# Exploring a minibinder's interface with ThsB

The starting design is a 65-residue minibinder that pairs one strand with a strand of its target, the Thoeris protein ThsB, a TIR-like domain-containing protein from Bacillota.

Target sequence: MAYRNGTYVAFDGQGTTDPTQSNLKYLGLLRSWNNSKNYELTFSDSHLKTYRVLDTSQRRTLENRLMERLRNSKNMLLILSQNTNYDRGMLNFEIEKAVDVYKLPIIVAYTGCDYLLDARKYSNRWPKALEERIDNGSLLAIHISFKEKAIMNAIDQFSIHSSEDNRLTSALCTYVEDAYRSWNYL

Starting design: MAPKIEDLGDGMVLEQLADGRVRLYIPSADGKQYAVESPPMTDEQFAAQVARNRRWLARQRAARR

The predicted pose of the binder on its target:
């Protein structure tokens, strides 16, 4: 599994491709936090421009590229903002394939909070593909705040490799309160 | 009721709290042990989780030879 080393980073898209929007801020934060860790982050730009103008052939080509990136990944980092518009380009496709085909553990990171002790607190942000797989129990996931230490620790701890699969026991895992205290986020 | 605690080896411990919530304690790179928590499990679900983790550990030990 040596080539399955990447973290597939997916954003909720927020309905825009404008590079000054808040998702570019989160991308910049992730790159800065990753500077000392050197994790392999694969950023998807599949959201809005590509999705809206594709014909059937172009869409199939994009889908194949996204699946190749997912195939090379060990986990998915899914970033969910306060935006409630959830049919954003390819996001549901990415979640469906990550879980159903590639069996990736999902790290769900929520913006706008310092810690998260209730996996359902921001369930109104869930894309349909995520909600369905939480409801039917078909995914393994941890729900965290969009904070440096939570994200970097989760990327390190949770992957498709068999030892890491044993570290998530449900679709609704969280770090305990003492973890957030140790990071000074609580 | 006393919590159920299963030492899985390799620094990992699985605990079921009195209300059924399950914690998995995992060593981290900073030398601390953080717990990851799941919603409540029934006793049968917890036993199945312990059995799954132990089978995995047995496979890892056999692979090391």
């Amino acid at each position: 599994m040596a080539y399955r080393n990447g973290t597939y980073v997916a954003f909720d898209g927020q309905g825009t491709t404008d590079p000054t929007q808040s998702n570019l801020k989160y991308l910049g934060l992730l790159r800065s936090w990753n500077n000392s860790k050197n994790y392999e982050l694969t950023f998807s730009d599949s959201h809005l421009k590509t999705y809206r103008v594709l014909d059937t052939s172009q869409r199939r080509t994009l889908e194949n590229r996204l699946m190749e990136r997912l195939r090379n990944s060990k986990n998915m980092l899914l970033i969910l903002s306060q935006n409630t518009n959830y049919d954003r380009g390819m996001l549901n496709f990415e979640i469906e394939k990550a879980v159903d085909v590639y069996k990736l553990p999902i790290i769900v990171a929520y913006t706008g909070c310092d810690y998260l002790l209730d996996a359902r607190k921001y369930s109104n942000r869930w894309p349909k593909a995520l909600e369905e797989r939480i409801d039917n129990g078909s995914l393994l996931a941890i729900h965290i705040s969009f904070k440096e230490k939570a994200i970097m620790n989760a990327i390190d701890q949770f992957s498709i490799h068999s030892s890491e699969d044993n570290r998530l026991t449900s679709a609704l895992c969280t770090y305990v309160e003492d973890a957030y205290r140790s990071w000074n986020y609580l | 009721m006393a919590p159920k605690i299963e030492d899985l080896g390799d620094g990992m411990v699985l605990e079921q709290l009195a209300d059924g919530r399950v914690r998995l304690y995992i060593p981290s790179a900073d030398g601390k042990q953080y717990a990851v928590e799941s919603p409540p499990m029934t006793d049968e679900q917890f036993a199945a989780q312990v059995a799954r983790n132990r089978r995995w550990l047995a496979r890892q030990r056999a692979a090391r030879r």

Residues numbered above 65 here belong to the target, and the others to the binder. Binder A35 and E37 form backbone hydrogen bonds with target V176 and T174. Nearby, Y34 rests against W183, while the binder's helix lies along the target loop around N166. All structures and outcomes here are computed, not measured.

## Step 1: L24Y+A29R

Problem: L24, on strand 3, touches target R167, and loop residue A29 grazes D156. What does L24Y+A29R do?

Solution: The pair is predicted to be deleterious and is dropped. Y24 hydrogen-bonds to the backbone of R167 and L168, and R29 forms a salt bridge with D156. However, the binder shifts and V36 loses F158, which may outweigh those gains.

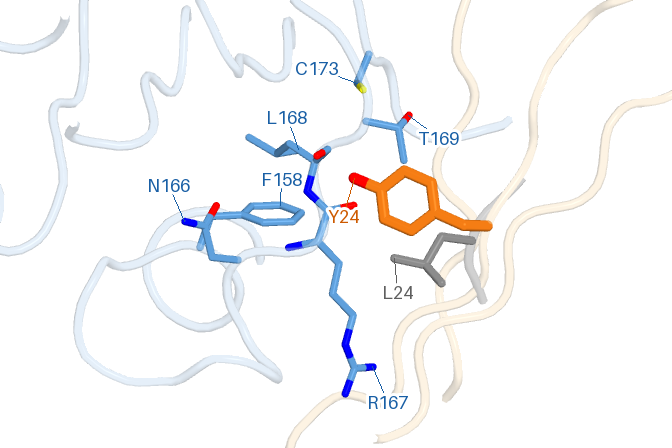
L24Y, with the old side chain gray, the new one orange, and target residues including F158, R167 and L168 blue. Here and below, any dashes link polar atoms that lie close in one sampled model; the text goes by what most predictions agree on, which may be fewer bonds.

## Step 2: R52P

Problem: Helix residue R52 only brushes target N166. How does R52P fare?

Solution: It outperforms the start by a wide margin in silico and becomes the current lead. P52 has no lasting target contact, but S38 gains a hydrogen bond to S170, and W56 trades S163 for D165 and R167. Proline often bends helices, so it may reposition its neighbors.

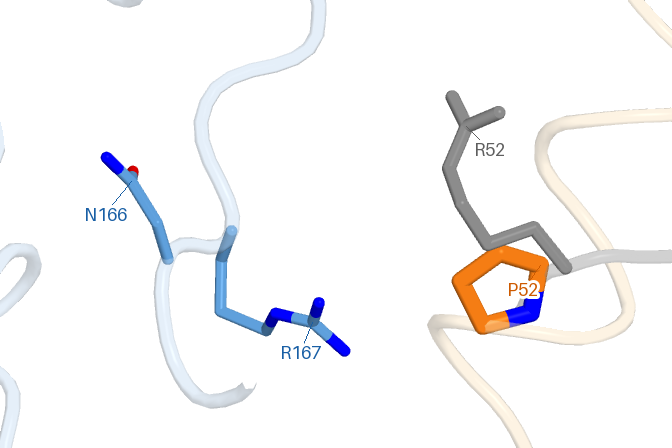
R52P beside target N166 and R167.

## Step 3: W56Y+R59Q

Problem: On the helix, W56 lies against target D165 and R167, while R59 forms salt bridges with E164 and D165. What follows from W56Y+R59Q?

Solution: The pair is predicted to destabilize the complex greatly and is discarded. Neither new side chain keeps a steady target contact. Removing a positive charge beside an acidic loop is a plausible cause, though the smaller ring could contribute.

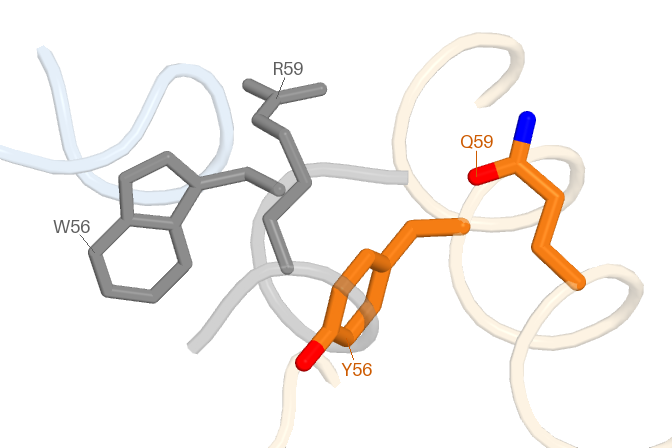
W56Y+R59Q, with the old binder laid onto the new pose and no target residue close enough to draw.

## Step 4: Q49N+N53L

Problem: Helix residues Q49 and N53 touch target T169 and R167, respectively. What about Q49N+N53L?

Solution: This design is more likely to bind, by the model, and becomes the current lead. N49 adds a hydrogen bond to the T169 backbone, while L53 only skims E164, D165 and R167. I26 gains contact with R167, and V50 with T169. The helix may sit better, but neither substitution can be credited alone.

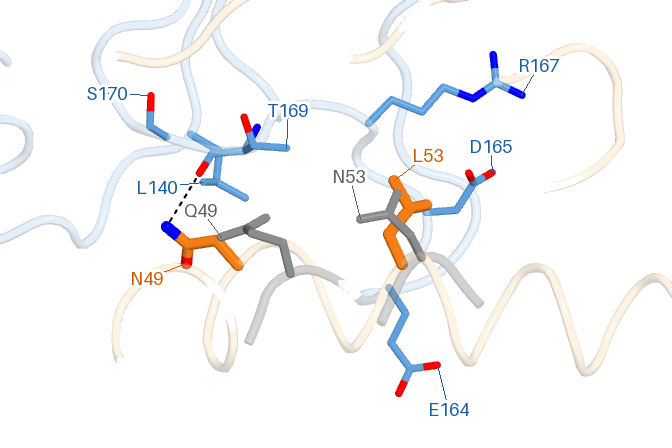
Q49N+N53L near target R167 and T169, with the old binder laid onto the new pose.

## Step 5: S38G

Problem: S38, on strand 5, hydrogen-bonds to target T169 and S170. What happens with S38G?

Solution: The change is predicted to be neutral, and serine stays. Glycine loses both bonds, while L53 gains contact with R167. The serine hydroxyl seems dispensable.

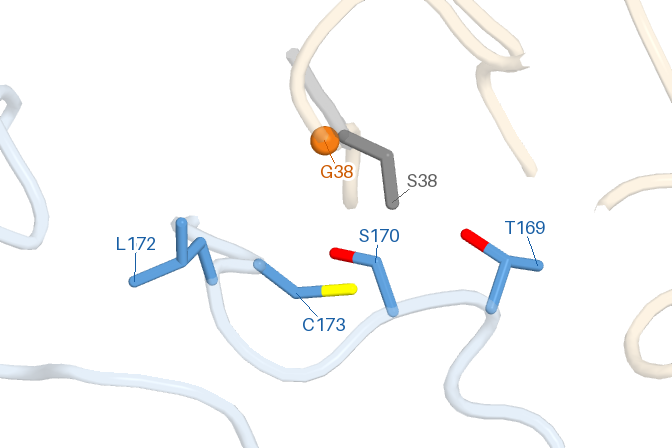
S38G beside target T169, S170, L172 and C173.

## Step 6: W56K

Problem: Helix residue W56 now rests on target E164 and D165. How does W56K compare?

Solution: It performs about equally in silico and is not kept. K56 touches both acidic residues and hydrogen-bonds to the E164 backbone, so a long, charged side chain can apparently stand in for the ring.

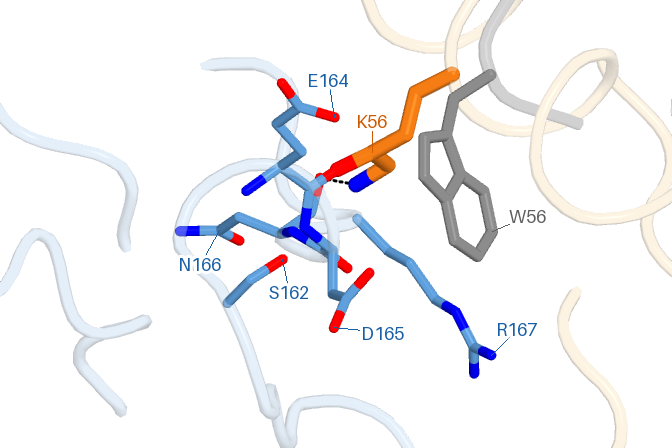
W56K near target E164, D165 and R167.

## Step 7: P52K

Problem: P52, in the helix, makes no consistent contact with the target. What does P52K do?

Solution: The substitution is predicted to stabilize the complex and joins the current lead. K52 hydrogen-bonds to the backbone of target N166 and L168 and lies against R167, while W56 gains a bond to the D165 backbone. Lysine's amino group probably suits these backbone carbonyls. Charge alone seems insufficient, since arginine hardly engaged this loop in the starting design.

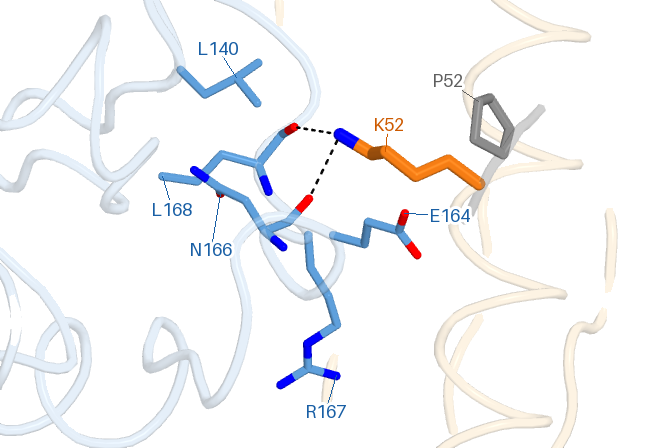
P52K beside target N166, R167 and L168.

## Step 8: K32Q

Problem: K32, on strand 4, has no regular partner on the target. Does K32Q matter?

Solution: It is predicted to be harmless but is not adopted. Q32 also lacks a steady contact, as expected outside the interface.

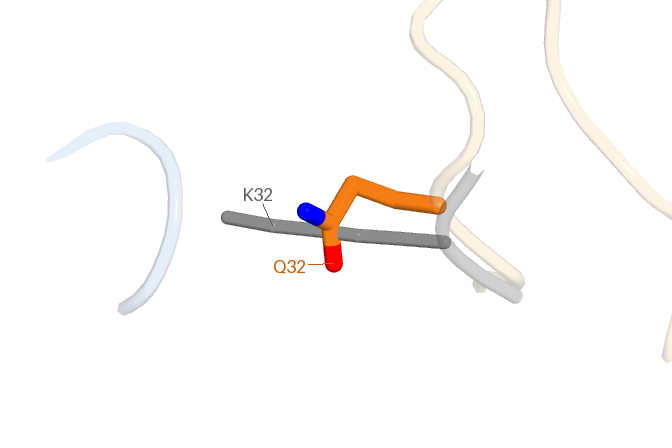
K32Q, with no target residue near enough to draw.

## Step 9: N49R

Problem: Helix residue N49 touches target T169 and hydrogen-bonds to its backbone. How does N49R fare?

Solution: It underperforms in silico, so asparagine remains. R49 keeps both T169 interactions, but K52 loses its R167 contact and L168 bond, and W56 its D165 bond. The bulkier, charged side chain may unsettle the neighboring helix turns.

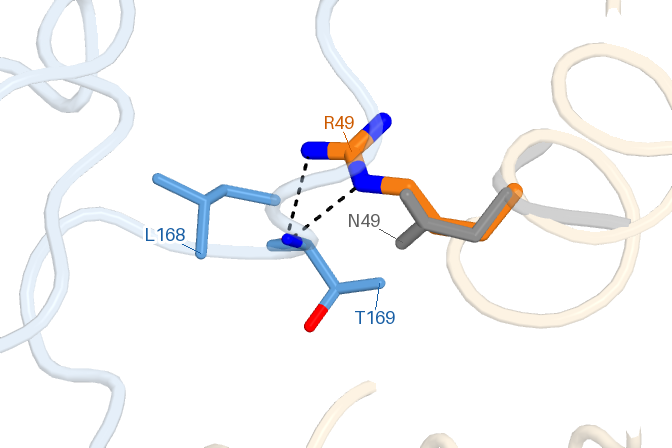
N49R beside target L168 and T169.

## Step 10: K52L

Problem: From the helix, K52 bonds to the backbone of target N166 and L168 and touches R167. What follows from K52L?

Solution: The substitution is predicted to be harmful, and lysine stays. L52 merely grazes N166, and N49 loses its bond to T169. Leucine's side chain cannot donate hydrogen bonds, which likely explains the decline.

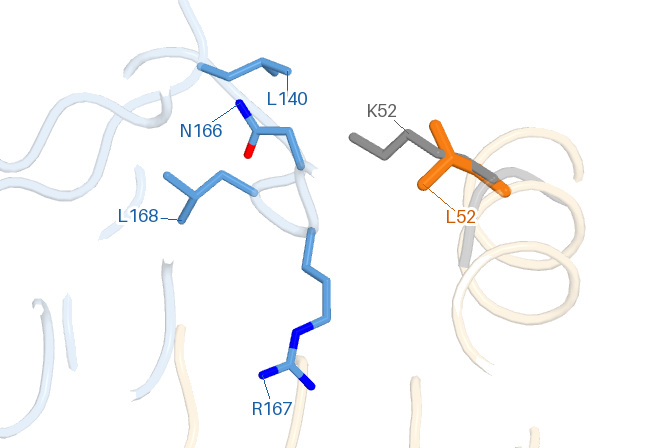
K52L near target N166, R167 and L168.

## Step 11: R23W+W56Y

Problem: R23, on strand 3, touches target V176. Helix residue W56 contacts D165 and R167 and bonds to the D165 backbone. What does R23W+W56Y do?

Solution: The predicted effect is neutral, and neither substitution is kept. W23 still touches V176, and Y56 retains both neighbors without the hydrogen bond. Tyrosine's acceptability here points toward R59Q as the trouble in step 3, although the backgrounds differ.

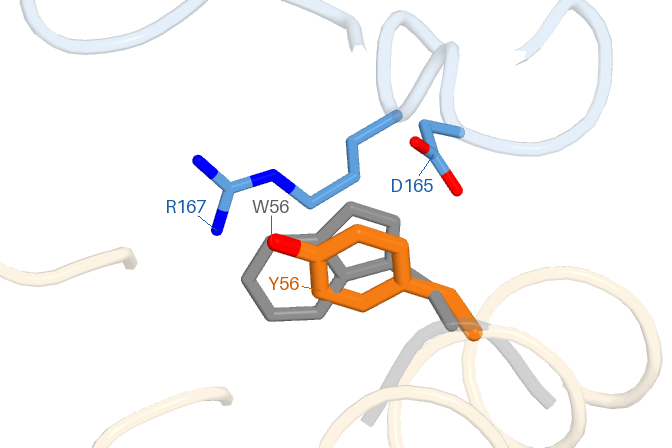
W56Y beside target D165 and R167.

## Step 12: A29E+V36S

Problem: Loop residue A29 brushes target D156, while V36, on strand 5, sits among I142, F158, C173 and Y175. What about A29E+V36S?

Solution: By the model, this variant is far less likely to bind, and it is dropped. It cannot be placed reliably on the target, so its contacts are unknown. Serine probably suits the hydrophobic patch poorly, and E29 may repel D156, but the two effects cannot be separated.

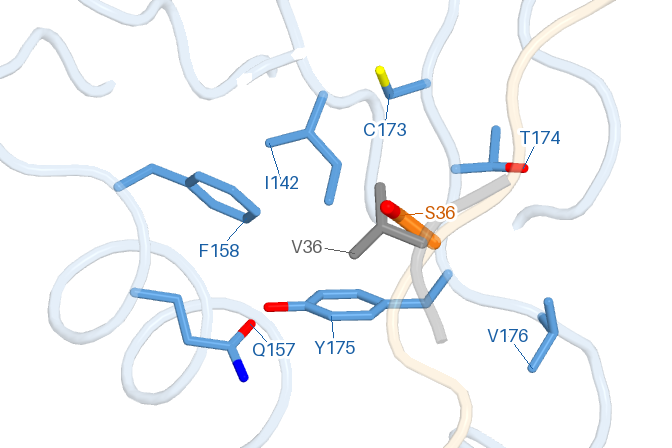
V36S near target I142, F158, C173 and Y175, with the variant laid onto the earlier design's pose.

## Step 13: I26L+N49Q

Problem: I26, on strand 3, contacts target Q157, F158 and R167, and helix residue N49 bonds to the T169 backbone. How does I26L+N49Q compare?

Solution: In silico it roughly matches the current lead, which stands. L26 keeps the same partners, and Q49 touches T169 without the bond. Both swaps conserve side-chain chemistry, which may explain the tolerance.

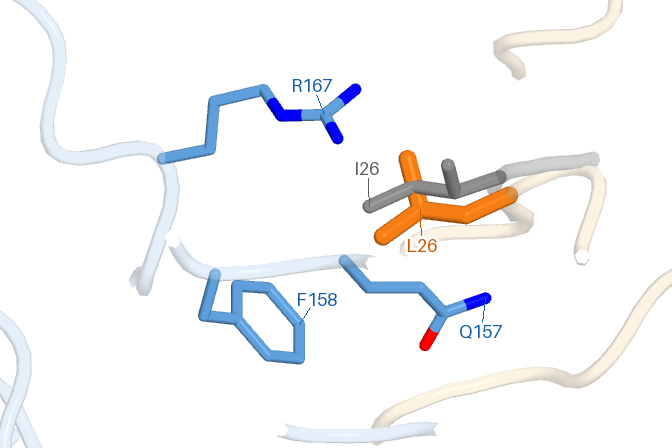
I26L beside target Q157, F158 and R167.

## Step 14: L14I+A35K

Problem: L14, on strand 2, skims target T169, and loop residue A35 touches V176 and pairs with its backbone. What happens with L14I+A35K?

Solution: The pair is predicted to be neutral and is set aside. I14 still only skims T169, and K35 preserves both V176 interactions, presumably because backbone pairing depends little on this side chain.

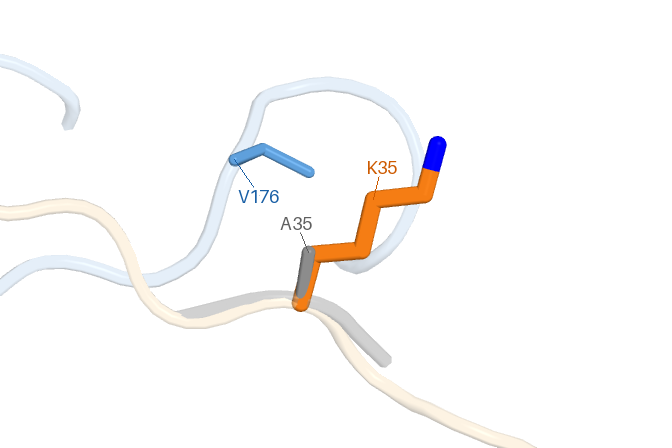
A35K beside target V176.

## Step 15: L14F

Problem: L14 scarcely reaches target T169 from strand 2. What does L14F change?

Solution: It is predicted to be neither helpful nor harmful, so leucine stays. The larger ring settles against T169, but N49 loses its bond there and K52 its R167 contact, perhaps cancelling the gain.

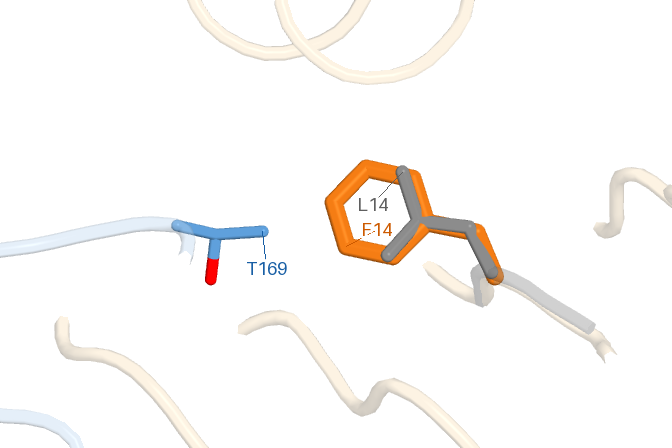
L14F beside target T169.

## Step 16: S38A

Problem: S38 still hydrogen-bonds from strand 5 to target T169 and S170. How does S38A fare?

Solution: The prediction is neutral, and the current lead is unchanged. Alanine gives up both bonds, and N49 loses its T169 bond. As with glycine, the hydroxyl appears to add little.

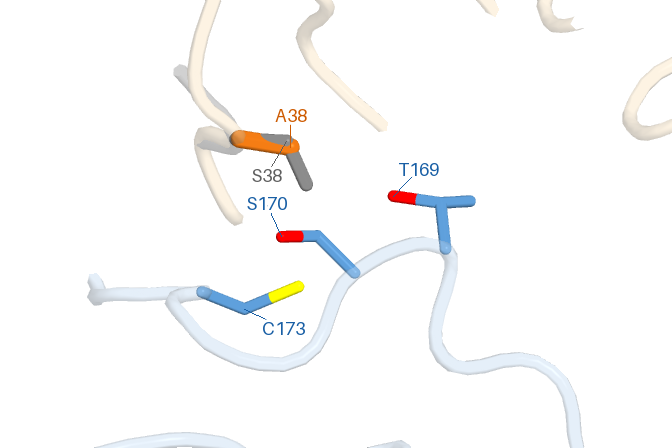
S38A near target T169, S170 and C173.

## What this target wants

The best design comes from step 7. It carries Q49N+R52K+N53L relative to the start, far outperforms it in silico, and has a confidently predicted interface.

Final design: MAPKIEDLGDGMVLEQLADGRVRLYIPSADGKQYAVESPPMTDEQFAANVAKLRRWLARQRAARR

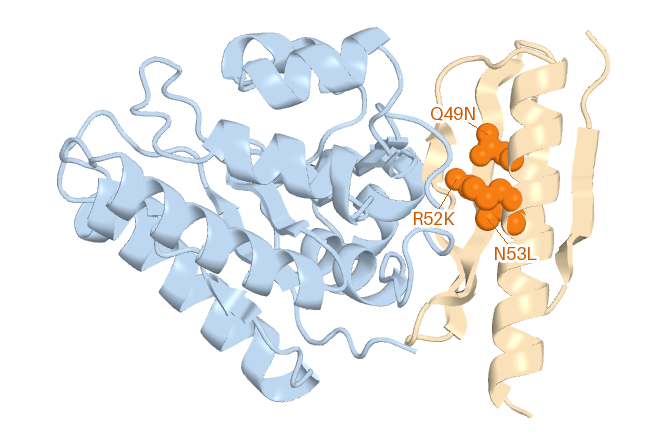
The whole final complex, with the target pale blue, the binder pale orange, and side chains that differ from the start as orange spheres.

The predictions favor backbone pairing from binder positions 35 and 37 to target V176 and T174, supported by hydrophobic side chains. V36 sits among I142, F158, C173 and Y175, and isoleucine or leucine at 26 meets F158. Y34 contacts W183 but is never varied.

Along the helix, they favor engaging the target loop from E164 to T169, with an amide at 49, lysine at 52 for backbone hydrogen bonds, and probably arginine at 59 for the acidic residues. Position 56 accepts tryptophan, lysine or, in one setting, tyrosine. Positions 14, 23, 32, 35 and 38 tolerate the replacements tried.

They disfavor arginine at 49, leucine or arginine at 52, and the pairs L24Y+A29R, W56Y+R59Q and A29E+V36S. An added contact is no guarantee of a predicted gain when existing ones are lost.